Researcher: The target is bacterial Endonuclease III: MPTKTRKATKRKAAPDVHHIIRVMTDLYGPFEEEPRLDAAHEITFTILSQHTSDTNSSRAYHLLMDKFGTLEAVAAGDVAEIEMAIAPGGLARIKAPRIKQVLSMILELNGSMDLSFLRELPLSDAKAWLRQLPGIGPKSAGIILSFALGMPAMAIDTHIHRVSKRLALIGPKVSADKAHDILEEAVEPDQVYPFHLAFITHGRQVCKSQRPLCGECVVGEECPSREEMMAPAKPTKASAKKAPGATAKGRTKKTARLPHSVAITE

The starting design is a 76-residue minibinder: MNLLKKYGFKDDFEFEKFAYRVLIDEEGDIIVDDFDDEEWIKFFIFLIKYYIENGKDKYAIRDLKKIYDKLKELLQ

Co-folded model of the target and the binder:
Amino acid sequence: MPTKTRKATKRKAAPDVHHIIRVMTDLYGPFEEEPRLDAAHEITFTILSQHTSDTNSSRAYHLLMDKFGTLEAVAAGDVAEIEMAIAPGGLARIKAPRIKQVLSMILELNGSMDLSFLRELPLSDAKAWLRQLPGIGPKSAGIILSFALGMPAMAIDTHIHRVSKRLALIGPKVSADKAHDILEEAVEPDQVYPFHLAFITHGRQVCKSQRPLCGECVVGEECPSREEMMAPAKPTKASAKKAPGATAKGRTKKTARLPHSVAITE
Amino acid sequence: MNLLKKYGFKDDFEFEKFAYRVLIDEEGDIIVDDFDDEEWIKFFIFLIKYYIENGKDKYAIRDLKKIYDKLKELLQ
Repeated sequence: MPTKTRKATKRKAAPDVHHIIRVMTDLYGPFEEEPRLDAAHEITFTILSQHTSDTNSSRAYHLLMDKFGTLEAVAAGDVAEIEMAIAPGGLARIKAPRIKQVLSMILELNGSMDLSFLRELPLSDAKAWLRQLPGIGPKSAGIILSFALGMPAMAIDTHIHRVSKRLALIGPKVSADKAHDILEEAVEPDQVYPFHLAFITHGRQVCKSQRPLCGECVVGEECPSREEMMAPAKPTKASAKKAPGATAKGRTKKTARLPHSVAITE
Repeated sequence: MNLLKKYGFKDDFEFEKFAYRVLIDEEGDIIVDDFDDEEWIKFFIFLIKYYIENGKDKYAIRDLKKIYDKLKELLQ
């Protein structure tokens, strides 16, 4: 029976993460642009970026700020006017009330949109403060603290999670949420930002979810998953191709193939 | 007749929400490459084509056209 799962087998040892960061940064970097938004603007941008392209979210952010001028004006604004401004970004009917809610909560908790006090807190406390805001999870908190406040906070997206698992930098069953703490401890503070950008870039361009381009991988010789990932596709995938929509055929499987699909409705 | 309601979507927005959240990851990447079920791909193409032809949100139509093109590539 051809099994591709590695039951008790040991993987090749994980490579040194800082070496990987250096090699990938040499290829994909330097990562030097970016005027940072301040934390409150970064929070707003993060909400706009969810489930949409960089082009859409940048346009929606620009239009929002052009219409309102300040985040205080957005917080005081009519949700319908916020929605119209950000419509080009997608999901405006969900994002507009969320932006207003979050900005209003920042004003209530802090008295101003200036969140620079977070830099004076221990990292764990700064994360906890952001996590109390609706819709701000571990990845979003990490993005805000890293990109807006220059703190060494890890942010693990789907690309970083996949690449880190394939390189055995985290265990095969480690969730994206748990990976934040593990990788934050493993990566030197001054390397967290280049780690984030390098691993996202690598995951998008080379170490793809389906059919990774391992023949072009700059760290392929060191990768514990190279042999498995380069193996031919298995017939098992073909046997799973019969999962039509529940309403159409009344037959569904709970599918990991739609990791975001779960009950979208309330 | 509204095809989306026939397949269990209360209205156009519920289909839009489903499409954006299921077919686009948190990073904004179209993730239809993870689909290996040809019948699901054909079903999504069918529903998205209906939405492109009959929907009212020009921005959702813009984005769903990109998803549609990607799904069609997978049938090759």

What is the site like?

Modeller: It spans target helices and loops, including the stretches S49–N56 and A87–I94, residues K139, H159 and R204, and the C-terminal tail. Every structure and outcome here comes from prediction, with no binding measured.

Researcher: Is the binder mutant with F13→H and E39→I better, worse or the same as the start?

Modeller: Worse, by prediction. Helix 2 trades a hydrophobic ring for a polar one, and helix 3 loses a charge. Neither design is placed reliably on the target, so contacts offer no explanation. The start remains our baseline, the best design so far.

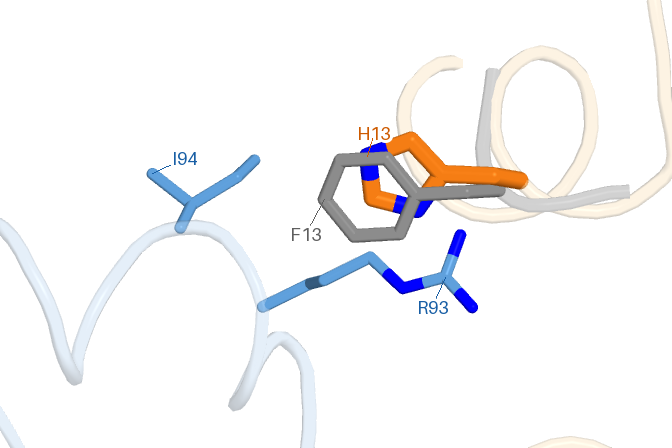
F13→H beside target R93 and I94, with the old side chain gray, the new one orange and target residues blue. The close-ups each come from a single predicted structure, whose polar contacts are dashed; the text counts only contacts that most of the models share.

Researcher: Describe how the D29→T mutant binds compared with the baseline.

Modeller: It is predicted to bind more weakly. A loop carboxylate becomes a neutral, branched side chain. The charge may matter, but both poses are too uncertain to show why.

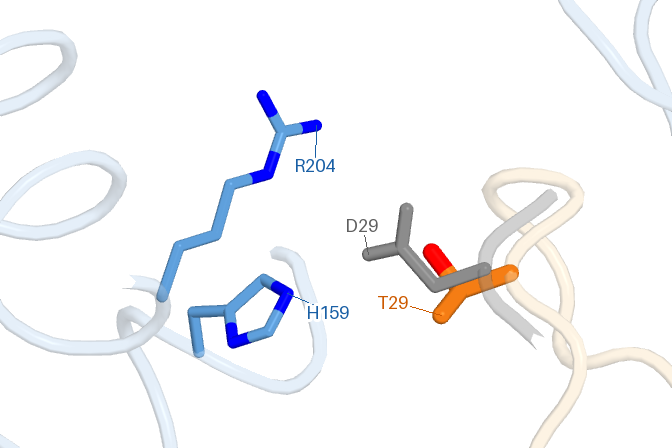
D29→T with target H159 and R204.

Researcher: Does D34→E make a better or a worse binder?

Modeller: Neither; the prediction stays comparable. This loop residue keeps its charge and grows by one carbon, still without a dependable pose. The baseline keeps D34.

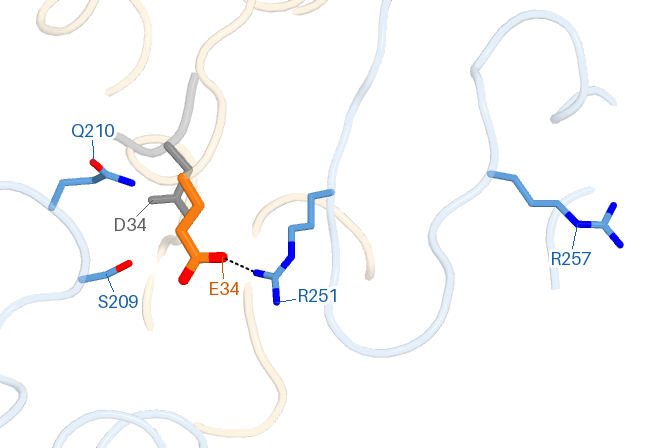
D34→E with target S209, Q210, R251 and R257.

Researcher: Should I expect R21→E to boost binding?

Modeller: Yes, a boost is predicted. The binder now has a credible pose, with E21 on helix 2 resting against target H51. Reversing the charge plausibly suits a site rich in lysine and arginine. E21 joins the baseline.

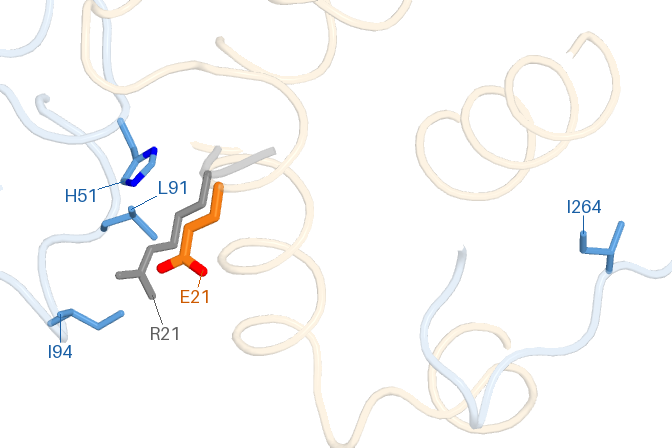
R21→E with target H51, L91, I94 and I264.

Researcher: Is G28→E with D34→A better, worse or the same?

Modeller: Worse, as modelled. Binder G28 grazes target T52 and S53, whereas E28 finds no lasting partner, and the binder sits differently. Position 34 has no stable contact either way. The loop may need glycine's small size or flexibility, but the two mutations cannot be separated.

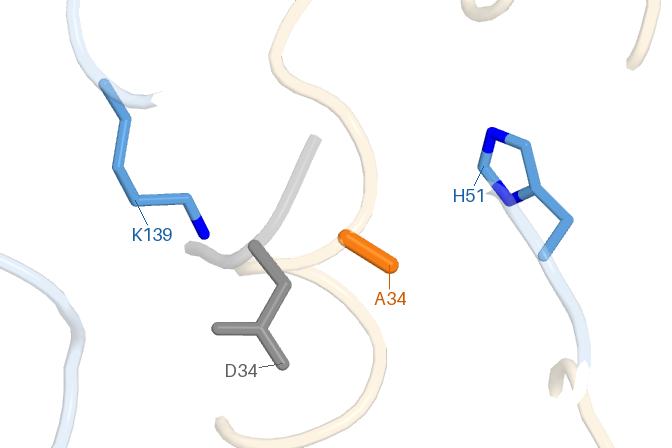
D34→A with target H51 and K139, the old binder overlaid on the new pose.

Researcher: How does the F35→D mutant bind compared with the baseline?

Modeller: More weakly, the prediction says. Loop residue F35 has no persistent contact in this baseline. In a different pose, D35 hydrogen-bonds to the target backbone at G137, K139 and S140, and to the S140 side chain. Those gains do not explain the decline: extra hydrogen bonds in another pose need not mean a better interface.

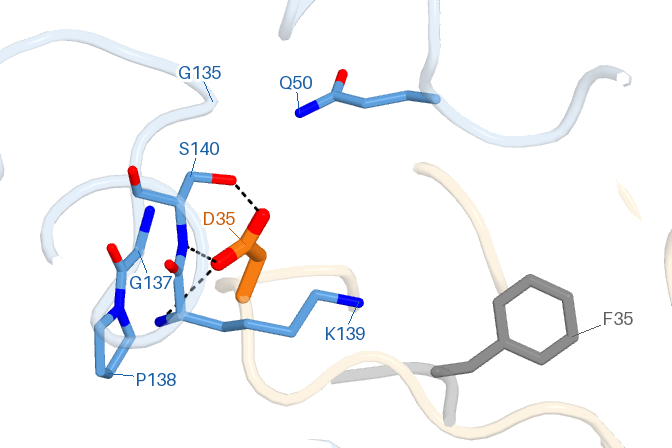
F35→D with target G137, K139 and S140, the old binder overlaid on the new pose.

Researcher: Does F35→Y give a better or a worse binder?

Modeller: Neither; computed binding is comparable. Y35 leans against target K253 as the pose shifts. Keeping an aromatic ring may be why tyrosine is tolerated where aspartate is not. F35 stays.

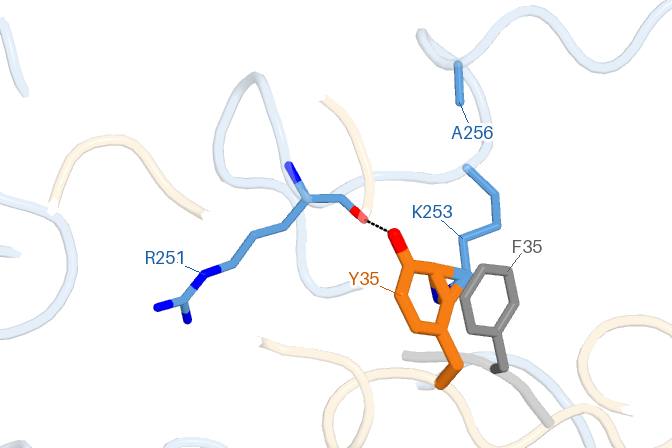
F35→Y with target R251, K253 and A256.

Researcher: Should I expect a boost from D34→E together with E39→K?

Modeller: Yes, the prediction favors it. The pose adjusts, and E34 hydrogen-bonds to target S209, where D34 has no regular partner. Position 39, on helix 3, makes no sustained contact before or after. D34→E alone is neutral in the starting design, but that background differs, so neither mutation gets sole credit. Both enter the baseline.

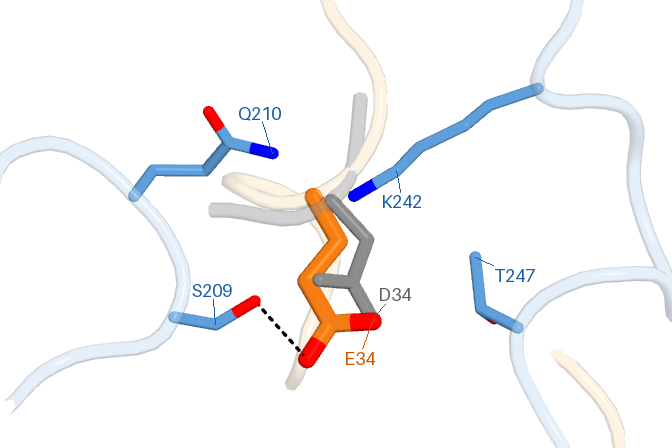
D34→E with target S209, Q210, K242 and T247, the old binder overlaid on the new pose.

Researcher: Is D36→K better, worse or the same?

Modeller: About the same, by prediction. Loop residue D36 holds no steady contact, and K36 only brushes target Q210 in a shifted pose. Such a peripheral position may care little about charge. The mutation is not kept.

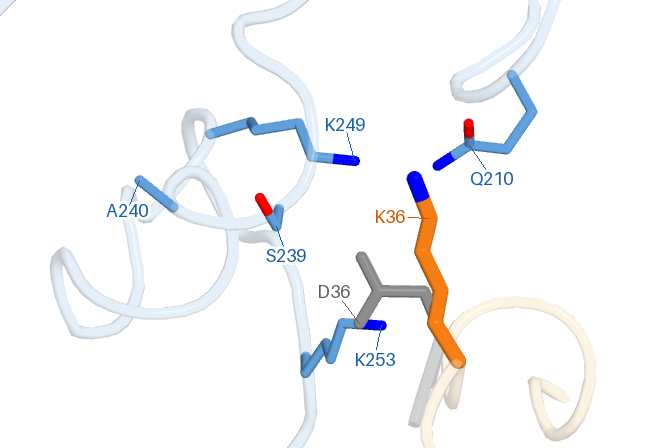
D36→K with target Q210, S239, A240, K249 and K253.

Researcher: Describe how F43→L compares with the baseline.

Modeller: It is predicted to bind more tightly. On helix 3, F43 lies against target L258 and V262; with L43 the pose shifts and the partner becomes target I264. The contact stays hydrophobic, and the smaller side chain may fit the tail better. L43 is carried forward.

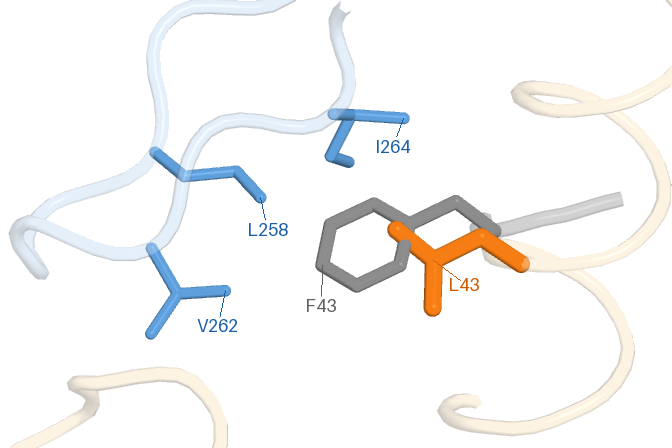
F43→L with target L258, V262 and I264.

Researcher: Do F18→H and L75→T make a better or a worse binder?

Modeller: A worse one, as computed. F18 on helix 2 nestles against target A256 and L258. H18 loses that packing, although binder I24 picks up target T52 as the pose moves. Position 75 on helix 4 has no stable target contact in either form. Lost hydrophobic packing is a plausible cause, but threonine could also unsettle helix 4.

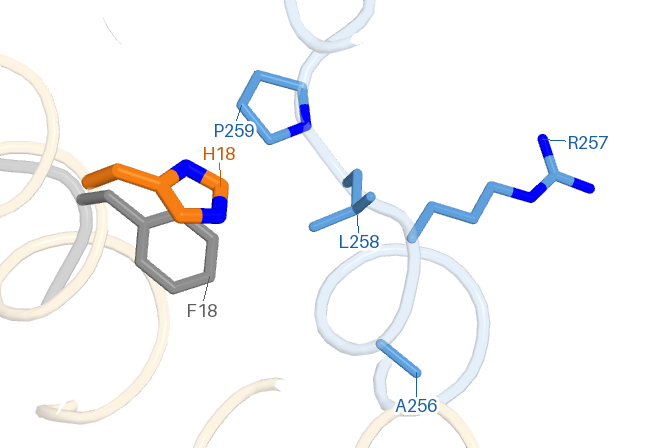
F18→H with target A256, R257, L258 and P259.

Researcher: Should I expect F35→N to boost binding?

Modeller: No, expect a large decline. In the current baseline, F35 lies along target K254, T255 and A256. N35 merely skims target T247 and A248 in a shifted pose. With the aspartate and tyrosine mutants, this suggests that a broad ring serves this loop better than a small polar group.

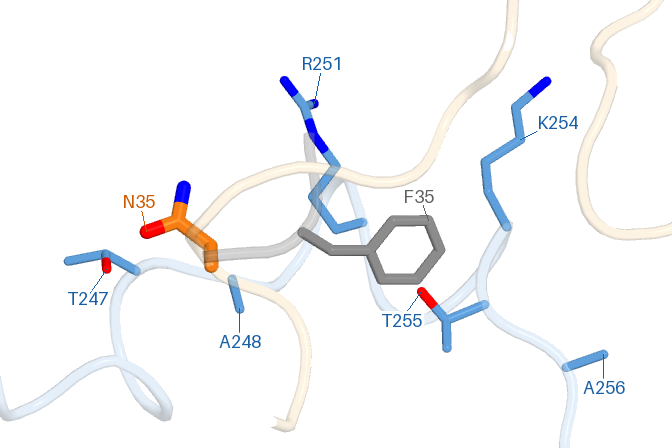
F35→N with target T247, A248, K254, T255 and A256.

Researcher: Is Y20→F with E26→K better, worse or the same?

Modeller: Far worse, by prediction. Binder loop residue E26 forms a salt bridge with target K139. K26 brings a like charge and only grazes target S49, Q50, H51 and K139. As the pose shifts, F20 on helix 2 keeps tyrosine's contact with target L91 but loses G90. The broken salt bridge seems the likelier cause, though no mutant isolates it.

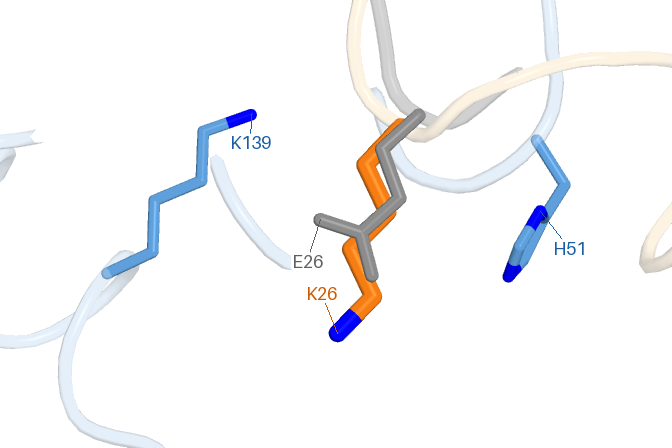
E26→K with target H51 and K139.

Researcher: How does the mutant with Y20→A and R62→M bind?

Modeller: Much more weakly than the baseline, as modelled. Y20 covers target G90 and L91, while A20 scarcely reaches target H51 and L91. R62 on helix 4 hydrogen-bonds to target N56 and the P88 backbone; methionine cannot donate those bonds and just brushes N56. The shifted binder gains packing from F13 and K17 to target L91, and from I24 to target T52, apparently too little to compensate. Either mutation, or both, could be responsible.

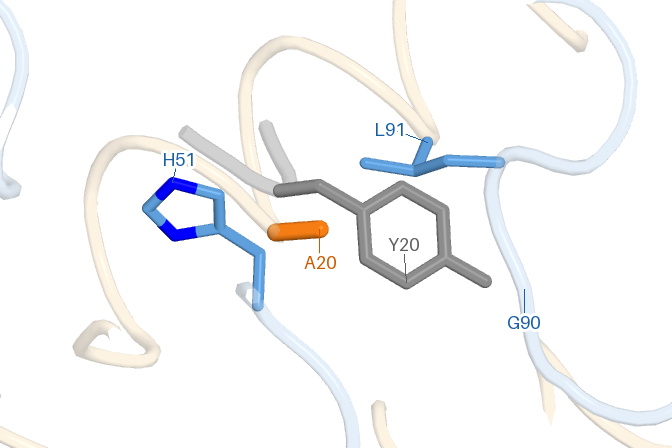
Y20→A with target H51, G90 and L91.

Researcher: Does E21→N make a better or a worse binder?

Modeller: A far worse one, the prediction says. The pose shifts, yet N21 still touches target H51 and even adds a hydrogen bond to it, so these contacts do not explain the drop. Since glutamate outranks both arginine and asparagine, the negative charge itself may be what counts.

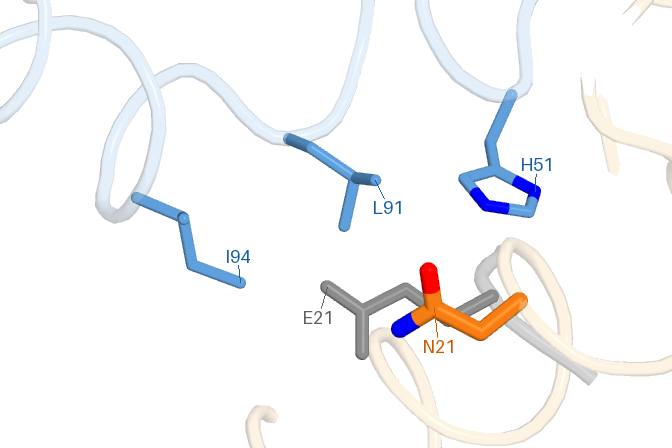
E21→N with target H51, L91 and I94.

Researcher: Which design is best overall?

Modeller: The one carrying R21→E, D34→E, E39→K and F43→L, which has a confidently modelled interface and is predicted to bind far better than the start: MNLLKKYGFKDDFEFEKFAYEVLIDEEGDIIVDEFDDEKWIKLFIFLIKYYIENGKDKYAIRDLKKIYDKLKELLQ

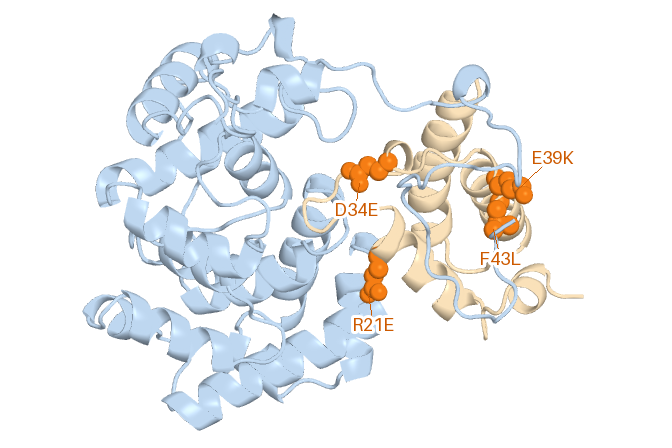
The whole final complex, with the target pale blue, the binder pale orange and side chains that differ from the start as orange spheres.

Researcher: What does this target want from a binder?

Modeller: The predictions favor acidic side chains on helix 2 and the following loop. Binder E21 sits against target H51, E26 and E27 form salt bridges with target K139, and D29 pairs with target R204 while hydrogen-bonding to H159.

Along the target's tail they favor hydrophobic packing: aromatic rings at binder positions 18 and 35, and leucine over phenylalanine at 43. Binder W40 and F44 also meet the tail, though no mutant tests them. In the final model, binder E34 rests against target K254, and K39 forms a salt bridge with target E266. Elsewhere, the favored design places Y20 over target G90 and L91, with R62 donating hydrogen bonds to target N56 and P88.

The predictions argue against removing the negative charge at binder positions 21 or 29, or putting a small polar residue at 35. Less certainly, because the evidence comes from paired mutations, they also disfavor a positive charge at 26, histidine at 13 or 18, and losing G28, the ring at 20 or the arginine at 62.